# Designing a minibinder against a Eubacteriales transcriptional regulator

A surface that mixes charged and aromatic side chains poses a chemical problem: a binder must cover the rings without stranding nearby charges away from water. The site considered here, on a predicted transcriptional regulator from Eubacteriales, was such a surface, largely helical and rich in lysine and arginine. All structures and binding outcomes below were computed, and none was measured.

Target sequence: MIKYDRFWVTMKERGITQYDLYEHYEITRSLLDRLRKNKNIEIFTIDRLCSILHCDIEDIVEHIPDPDEMNNNPKEISEKNSSSSENKKNSL

Starting 93-residue binder: QSAMEKLIELIREDMGEALREAKAAGMEFEELKVLMEVDGQVYVADFFRNDDGERVATLEAPGFIPVSTDVDTTEPEEVVEKMQELAEELFNQ

Predicted structure:
């Protein structure tokens, strides 16, 4: 999943407000609302935000692997299943 | 009196009046901006309609991460209560 938590921290650290963004940098309130809700945004929006904040992409956006992606190690999973005869719980 | 308590009072008095005037003028609190100054710091409350048609209110100041709520009411007193809760959230981050 994609999260924009770093964007808000970067804004706070630089003393930039949403008011600055929509009054002076043509960033819309709706775009800021989408960022707050971690919704889909255009990649060129990230480029604009980096230019405005004088930062890099990793200061705006974070990829967080889904739980299934974090467990996607076929060899390690196979070894654990072989050595664990007590795997009786369903994962939630 | 703390900055949070002063802001909560301004929300009740100044924002409350702005909301009542906007409602009397037929607005649904979707194009309203209220600036409140406490101890030299300006707090901005902004009411808008997002691209999904939802009414949203935000509260912010420099050095804070902005806080927000959906505004599902047009009653000024109910909006004031929501915004007072946002002020508490802002200062508790």
């Amino acid at each position: 999943m994609i999260k924009y938590d770093r964007f808000w921290v970067t804004m706070k650290e630089r003393g930039i407000t949403q008011y600055d963004l929509y009054e002076h940098y043509e960033i819309t309130r709706s775009l800021l609302d989408r960022l707050r809700k971690n919704k889909n945004i255009e990649i060129f929006t990230i480029d604009r935000l980096c230019s405005i904040l004088h930062c890099d992409i990793e200061d705006i956006v974070e990829h967080i692997p889904d739980p299934d992606e974090m467990n996607n190690n076929p060899k390690e999973i196979s070894e654990k299943n072989s050595s664990s005869s007590e795997n009786k719980k369903n994962s939630l | 009196q703390s900055a949070m308590e002063k802001l909560i009072e301004l929300i009740r008095e100044d924002m409350g009046e702005a909301l009542r005037e906007a409602k009397a003028a037929g607005m649904e609190f979707e194009e309203l901006k209220v600036l409140m100054e406490v101890d030299g710091q300006v707090y901005v409350a902004d009411f808008f309609r997002n691209d999904d048609g939802e009414r949203v209110a935000t509260l912010e100041a420099p050095g804070f991460i902005p806080v927000s709520t959906d505004v599902d009411t047009t009653e000024p007193e109910e909006v004031v209560e929501k915004m007072q809760e946002l002020a508490e959230e802002l200062f508790n981050q």

Each step mutated the running best binder, initially the starting design, and was compared with it.

## The binder's loops and sheet

In step 1, E54Q and I65E were predicted to be strongly deleterious, leaving no reliable binding pose. Binder E54, on strand 3, had formed a salt bridge with target K37 despite lying near target D33, while loop residue I65 had packed against target W8 and K12. Replacing a hydrophobic contact with a carboxylate may have been costly, although neither mutation was tested alone.

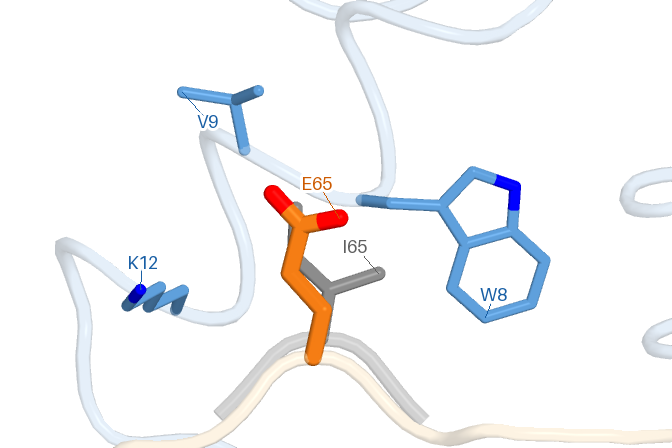
I65E beside target W8, V9 and K12, with the old side chain in gray, the new one in orange and target residues in blue. Here and below, any dashes link polar atoms that lie close in one sampled model; only those that persist from model to model count as bonds in the text.

Step 2, P66E alone, was expected to hurt severely. This loop proline had rested against target W8 and Q18, and the variant could not be placed with confidence. Glutamate probably sacrificed both a nonpolar ring and a restraint on the loop's backbone.

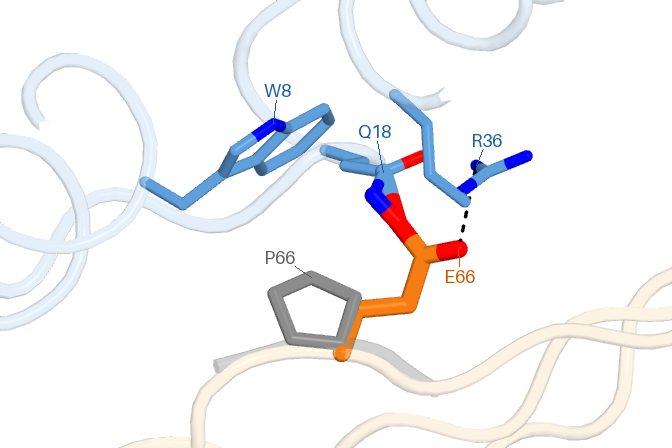
P66E with target W8, Q18 and R36.

With D46L, F48D and S68W in step 3, the modelled interface deteriorated sharply and no dependable pose emerged. On binder strand 2, D46 had paired with target R29, and F48 had packed against target R29 and D33. S68, on strand 4, had touched target R36. Losing the charge pair, putting an acid near D33 or crowding R36 could each have contributed.

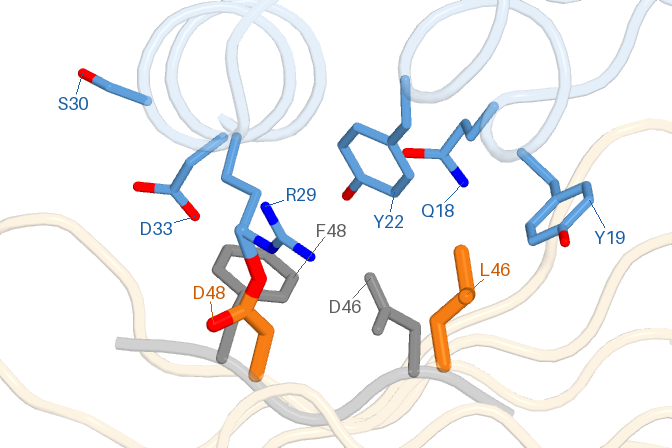
F48D and D46L with target Q18, Y19, Y22, R29, S30 and D33.

Step 4 combined D46E with F64T and was predicted to be deleterious. The longer acid kept the salt bridge to target R29 and added packing and a hydrogen bond with target Y22. Binder loop position 64 only grazed target K12 either way, and binder P66 gained contact with target M11. These gains did not explain the decline.

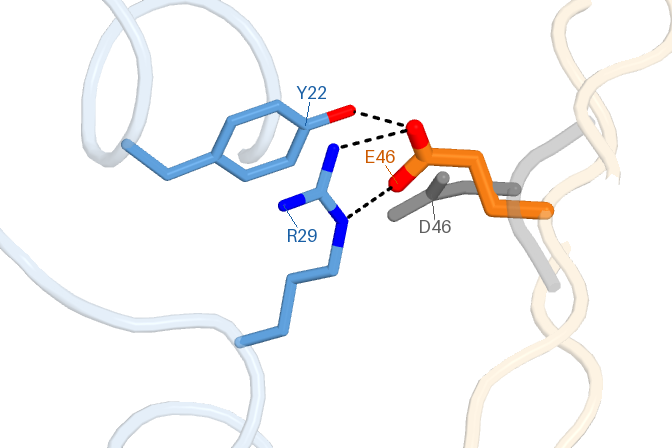
D46E with target Y22 and R29.

E54Y, G63Y and F64D, in step 5, were expected to hurt. In the binder loop, Y63 now packed against target G15 and T17, and D64 paired with target K12, but Y54 gave up the bridge to target K37. Binder E31 engaged target R29 and binder V44 reached target Y19, while binder D46, F48 and P62 lost packing on target R29, D33 and T17, respectively. The new contacts apparently did not compensate.

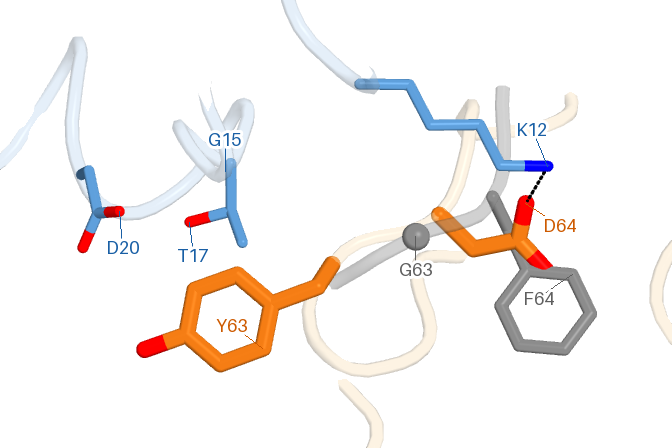
G63Y and F64D with target K12, G15, T17 and D20.

In step 6, D46F and V56I were predicted to be highly deleterious, and the pose became uncertain. Binder V56, on strand 3, had only brushed target D33 and K37. Removing the acid facing target R29 was a plausible cause, though not an isolated one. The starting design remained the running best.

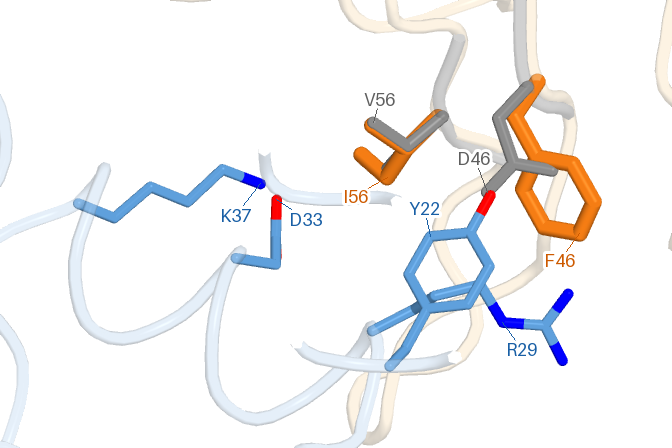
D46F and V56I with target Y22, R29, D33 and K37.

## The binder's helices and the strands near target Q18 and R29

Step 7 introduced D14K, which was predicted to be beneficial and was carried forward. Neither side chain at this helix 1 position made steady contact with the target, so the effect was presumably indirect. Binder E31 gained packing and a salt bridge with target R29, and binder K33 settled against target Y22. Binder D46 and F48 lost packing on target R29 and D33, respectively.

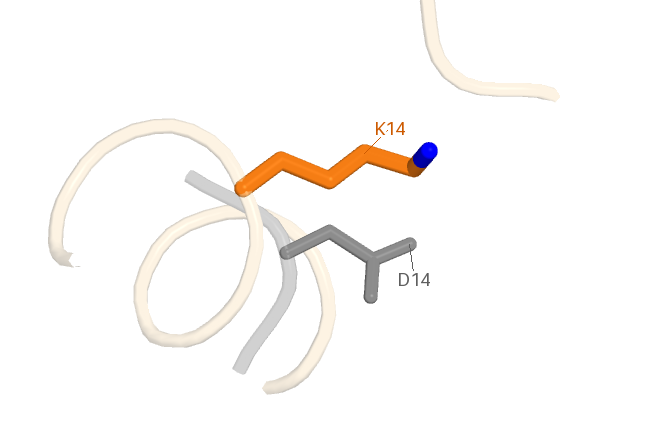
D14K, with no target residue close enough to be drawn.

After E31D, E60Q and P62I in step 8, the modelled interface deteriorated badly, with no trustworthy pose. Binder E60, on strand 3, had packed against target T17 and Q18 and hydrogen-bonded to the backbone of target Q18 and Y19. A carboxylate accepts such bonds more strongly than an amide does. However, shortening binder E31 on strand 1, or removing the loop proline beside target T17, might also have mattered.

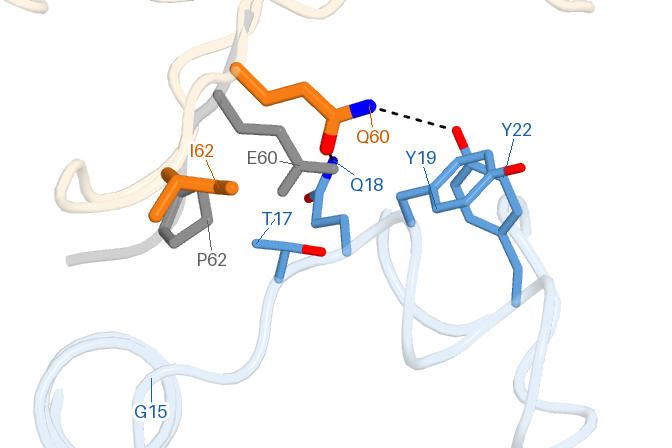
E60Q and P62I with target G15, T17, Q18, Y19 and Y22.

A22L, the sole mutation in step 9, was expected to hurt greatly. Neither residue at this helix 1 position touched the target consistently, so contacts offered no explanation.

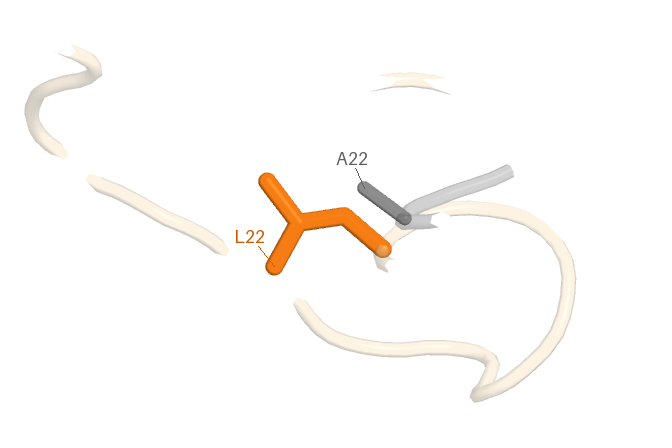
A22L, with no target residue within drawing range.

In step 10, A57V on strand 3 and Q84L on helix 2 were expected to help, and both entered the running best. Neither position contacted the target steadily before or after. Valine suits strands and leucine suits helices, so the pair may have steadied the fold.

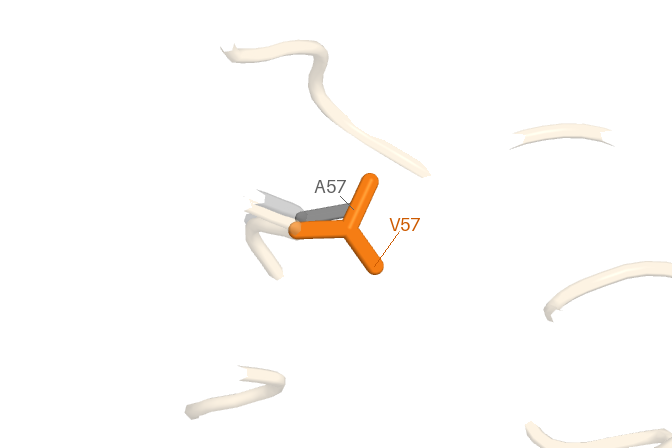
A57V, with no target residue near enough to appear.

Step 11 paired D46R with S68Q and was predicted to be strongly deleterious, yielding no credible pose. Binder D46 had been hydrogen-bonded to target Y22 and paired with target R29, which arginine would be likely to repel. The change to binder S68, beside target R36, could have shared responsibility.

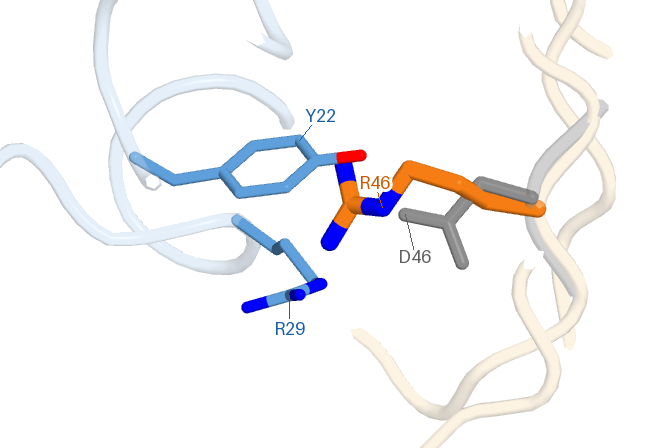
D46R with target Y22 and R29, shown with the variant laid onto the earlier design's pose.

F29H, in step 12, was predicted to be neutral and was not retained. This binder loop position made no lasting target contact with either ring.

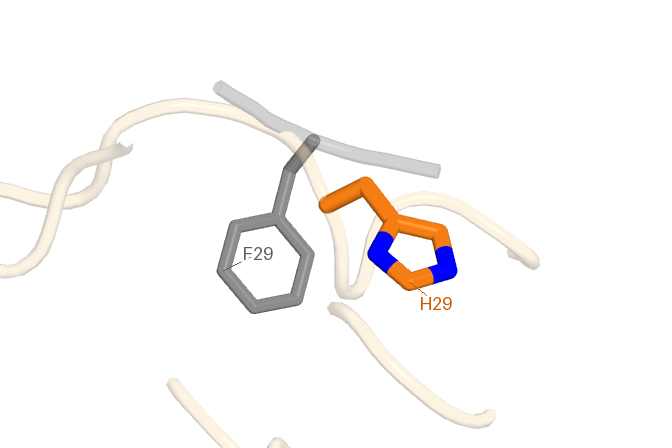
F29H, with no target residue close enough to show.

In step 13, E31R and F64I were expected to hurt severely, and no pose could be assigned reliably. Binder E31 had formed a salt bridge with target R29, whereas binder F64 had merely skimmed target K12. Repulsion between the arginines was a reasonable but unproven explanation.

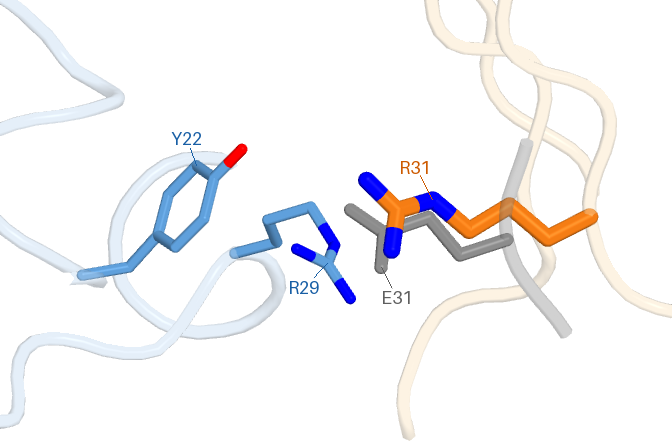
E31R with target Y22 and R29.

With E21K, A22L and K33P in step 14, the modelled interface improved, and all three were carried forward. Binder K33, on strand 1, had packed against target Y19 and Y22 and paired with target E23, but had also sat near the like charge of target R29. Proline only grazed target Y22 and R29, and binder E31 lost its salt bridge to R29. Relief of repulsion may have outweighed these losses. The helix 1 mutations made no steady target contact, and because A22L had fared poorly alone, its effect appeared to depend on the surrounding sequence.

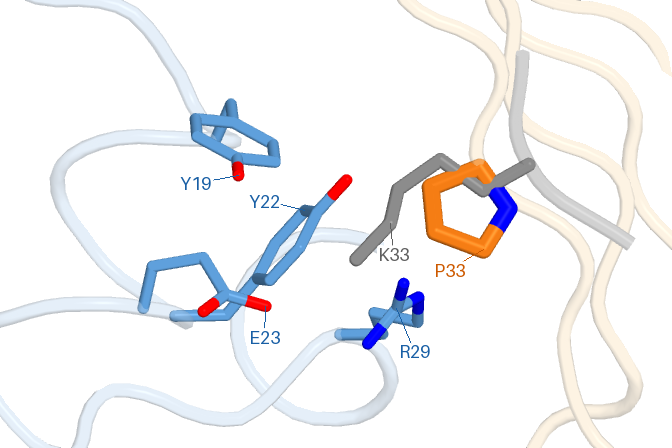
K33P with target Y19, Y22, E23 and R29.

## Around target S30, D33 and W8

Step 15, D51E, was predicted to be neutral and was set aside. The longer binder loop residue kept its packing and backbone hydrogen bond with target S30, but exchanged its other hydrogen bond to S30 for a salt bridge with target R34. Binder N50 also lost packing on S30. Gains and losses seemingly cancelled.

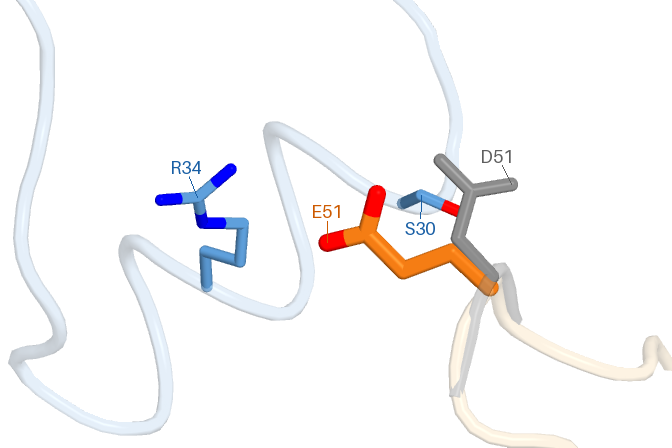
D51E with target S30 and R34.

F48Y and E54V, in step 16, left the modelled interface about as favorable as before and were not kept. Binder Y48 still packed on target R29 and added packing and a hydrogen bond with target D33. Binder V54 shed both the repulsion from target D33 and the bridge to target K37. Binder D70 likewise lost its repulsion from D33 and its bridge to target R36, while binder E31 paired with target R29 again, suggesting an even trade.

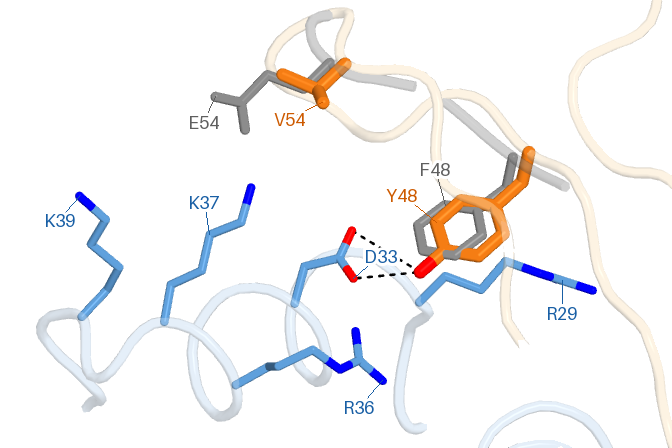
F48Y and E54V with target R29, D33, R36, K37 and K39.

In step 17, V56N and I65W were expected to hurt. Binder position 56 remained marginal to target D33 and R36, while the tryptophan added target V9 to the W8 and K12 contacts. Binder E31 and E60 gained polar contacts with target R29 and Q18, respectively. However, binder D52 and D70 lost their bridges to target K39 and R36, and binder P66 left target Q18. The bulkier ring may have displaced the binder.

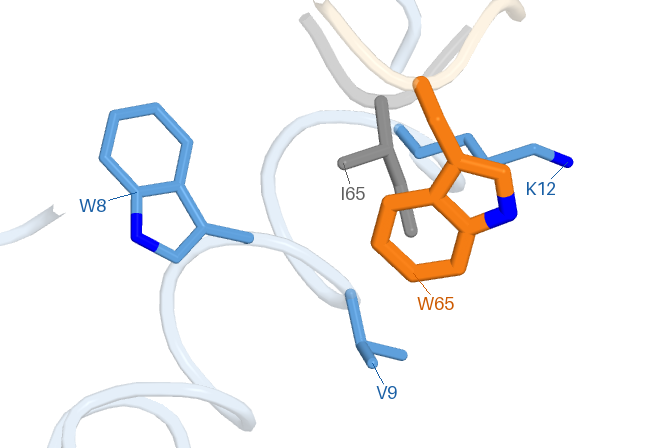
I65W with target W8, V9 and K12.

Step 18 combined D46W, F48E and V56K and was predicted to be deleterious. Binder W46 packed against target Y19, Y22 and R29, and binder E48 took over the salt bridge to R29. Binder K56 paired with target D33 but lay near the like charge of target R36. Although binder E31 and P33 gained contacts, binder N50 and D51 lost hydrogen bonds to target D33 and S30, possibly the greater cost.

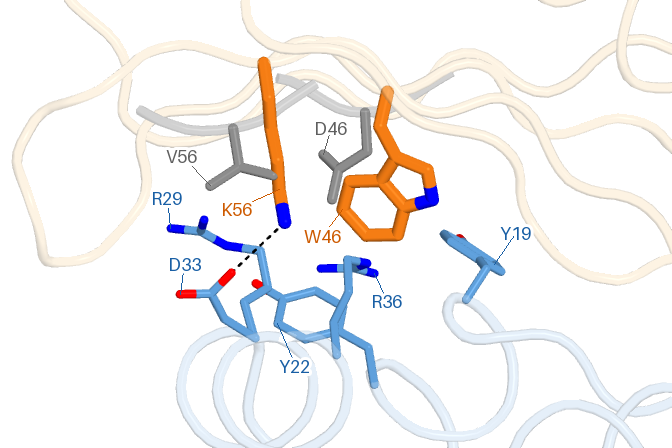
D46W and V56K with target Y19, Y22, R29, D33 and R36.

## The whole interface

The best design overall came from step 14 and carried D14K, E21K, A22L, K33P, A57V and Q84L. Its interface was modelled with confidence and was predicted to be far better than the starting one, although only position 33 among these had contacted the target directly.

Final binder: QSAMEKLIELIREKMGEALRKLKAAGMEFEELPVLMEVDGQVYVADFFRNDDGERVVTLEAPGFIPVSTDVDTTEPEEVVEKMLELAEELFNQ

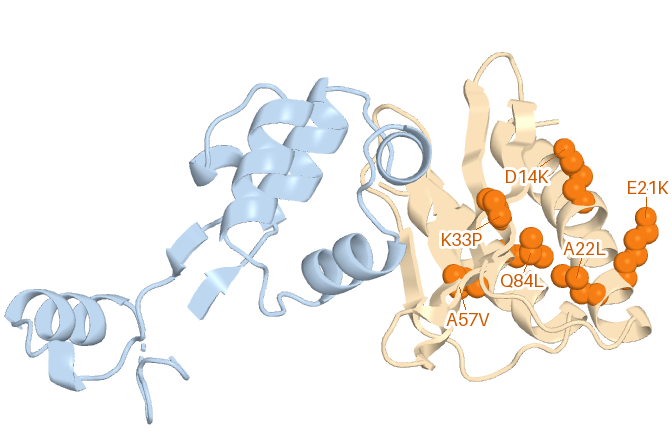
The final complex, with the target in pale blue, the binder in pale orange and side chains that differ from the start as orange spheres.

For this target, the predictions favored a largely acidic binding face with compact hydrophobic patches. Target R29 was served by a short acid at binder position 46 and an aromatic ring at 48, with E31 alongside. Target W8 was covered by binder I65 and P66, and target Y19 by binder L35 and V44. Binder E60 accepted hydrogen bonds from the backbone of target Q18 and Y19, while binder P62 rested on target T17 and the small S68 on target R36. Binder N50 and D51 supplied hydrogen bonds to target D33 and S30, and the binder acids D52, E54 and D70 met target K39, K37 and R36, although 54 appeared replaceable.

The predictions disfavored positive charge near target R29, acids in place of the nonpolar residues covering target W8, and added bulk that came at the expense of existing polar contacts. Most of these preferences were inferred from combined mutations, with the case for proline at binder position 66 among the most direct.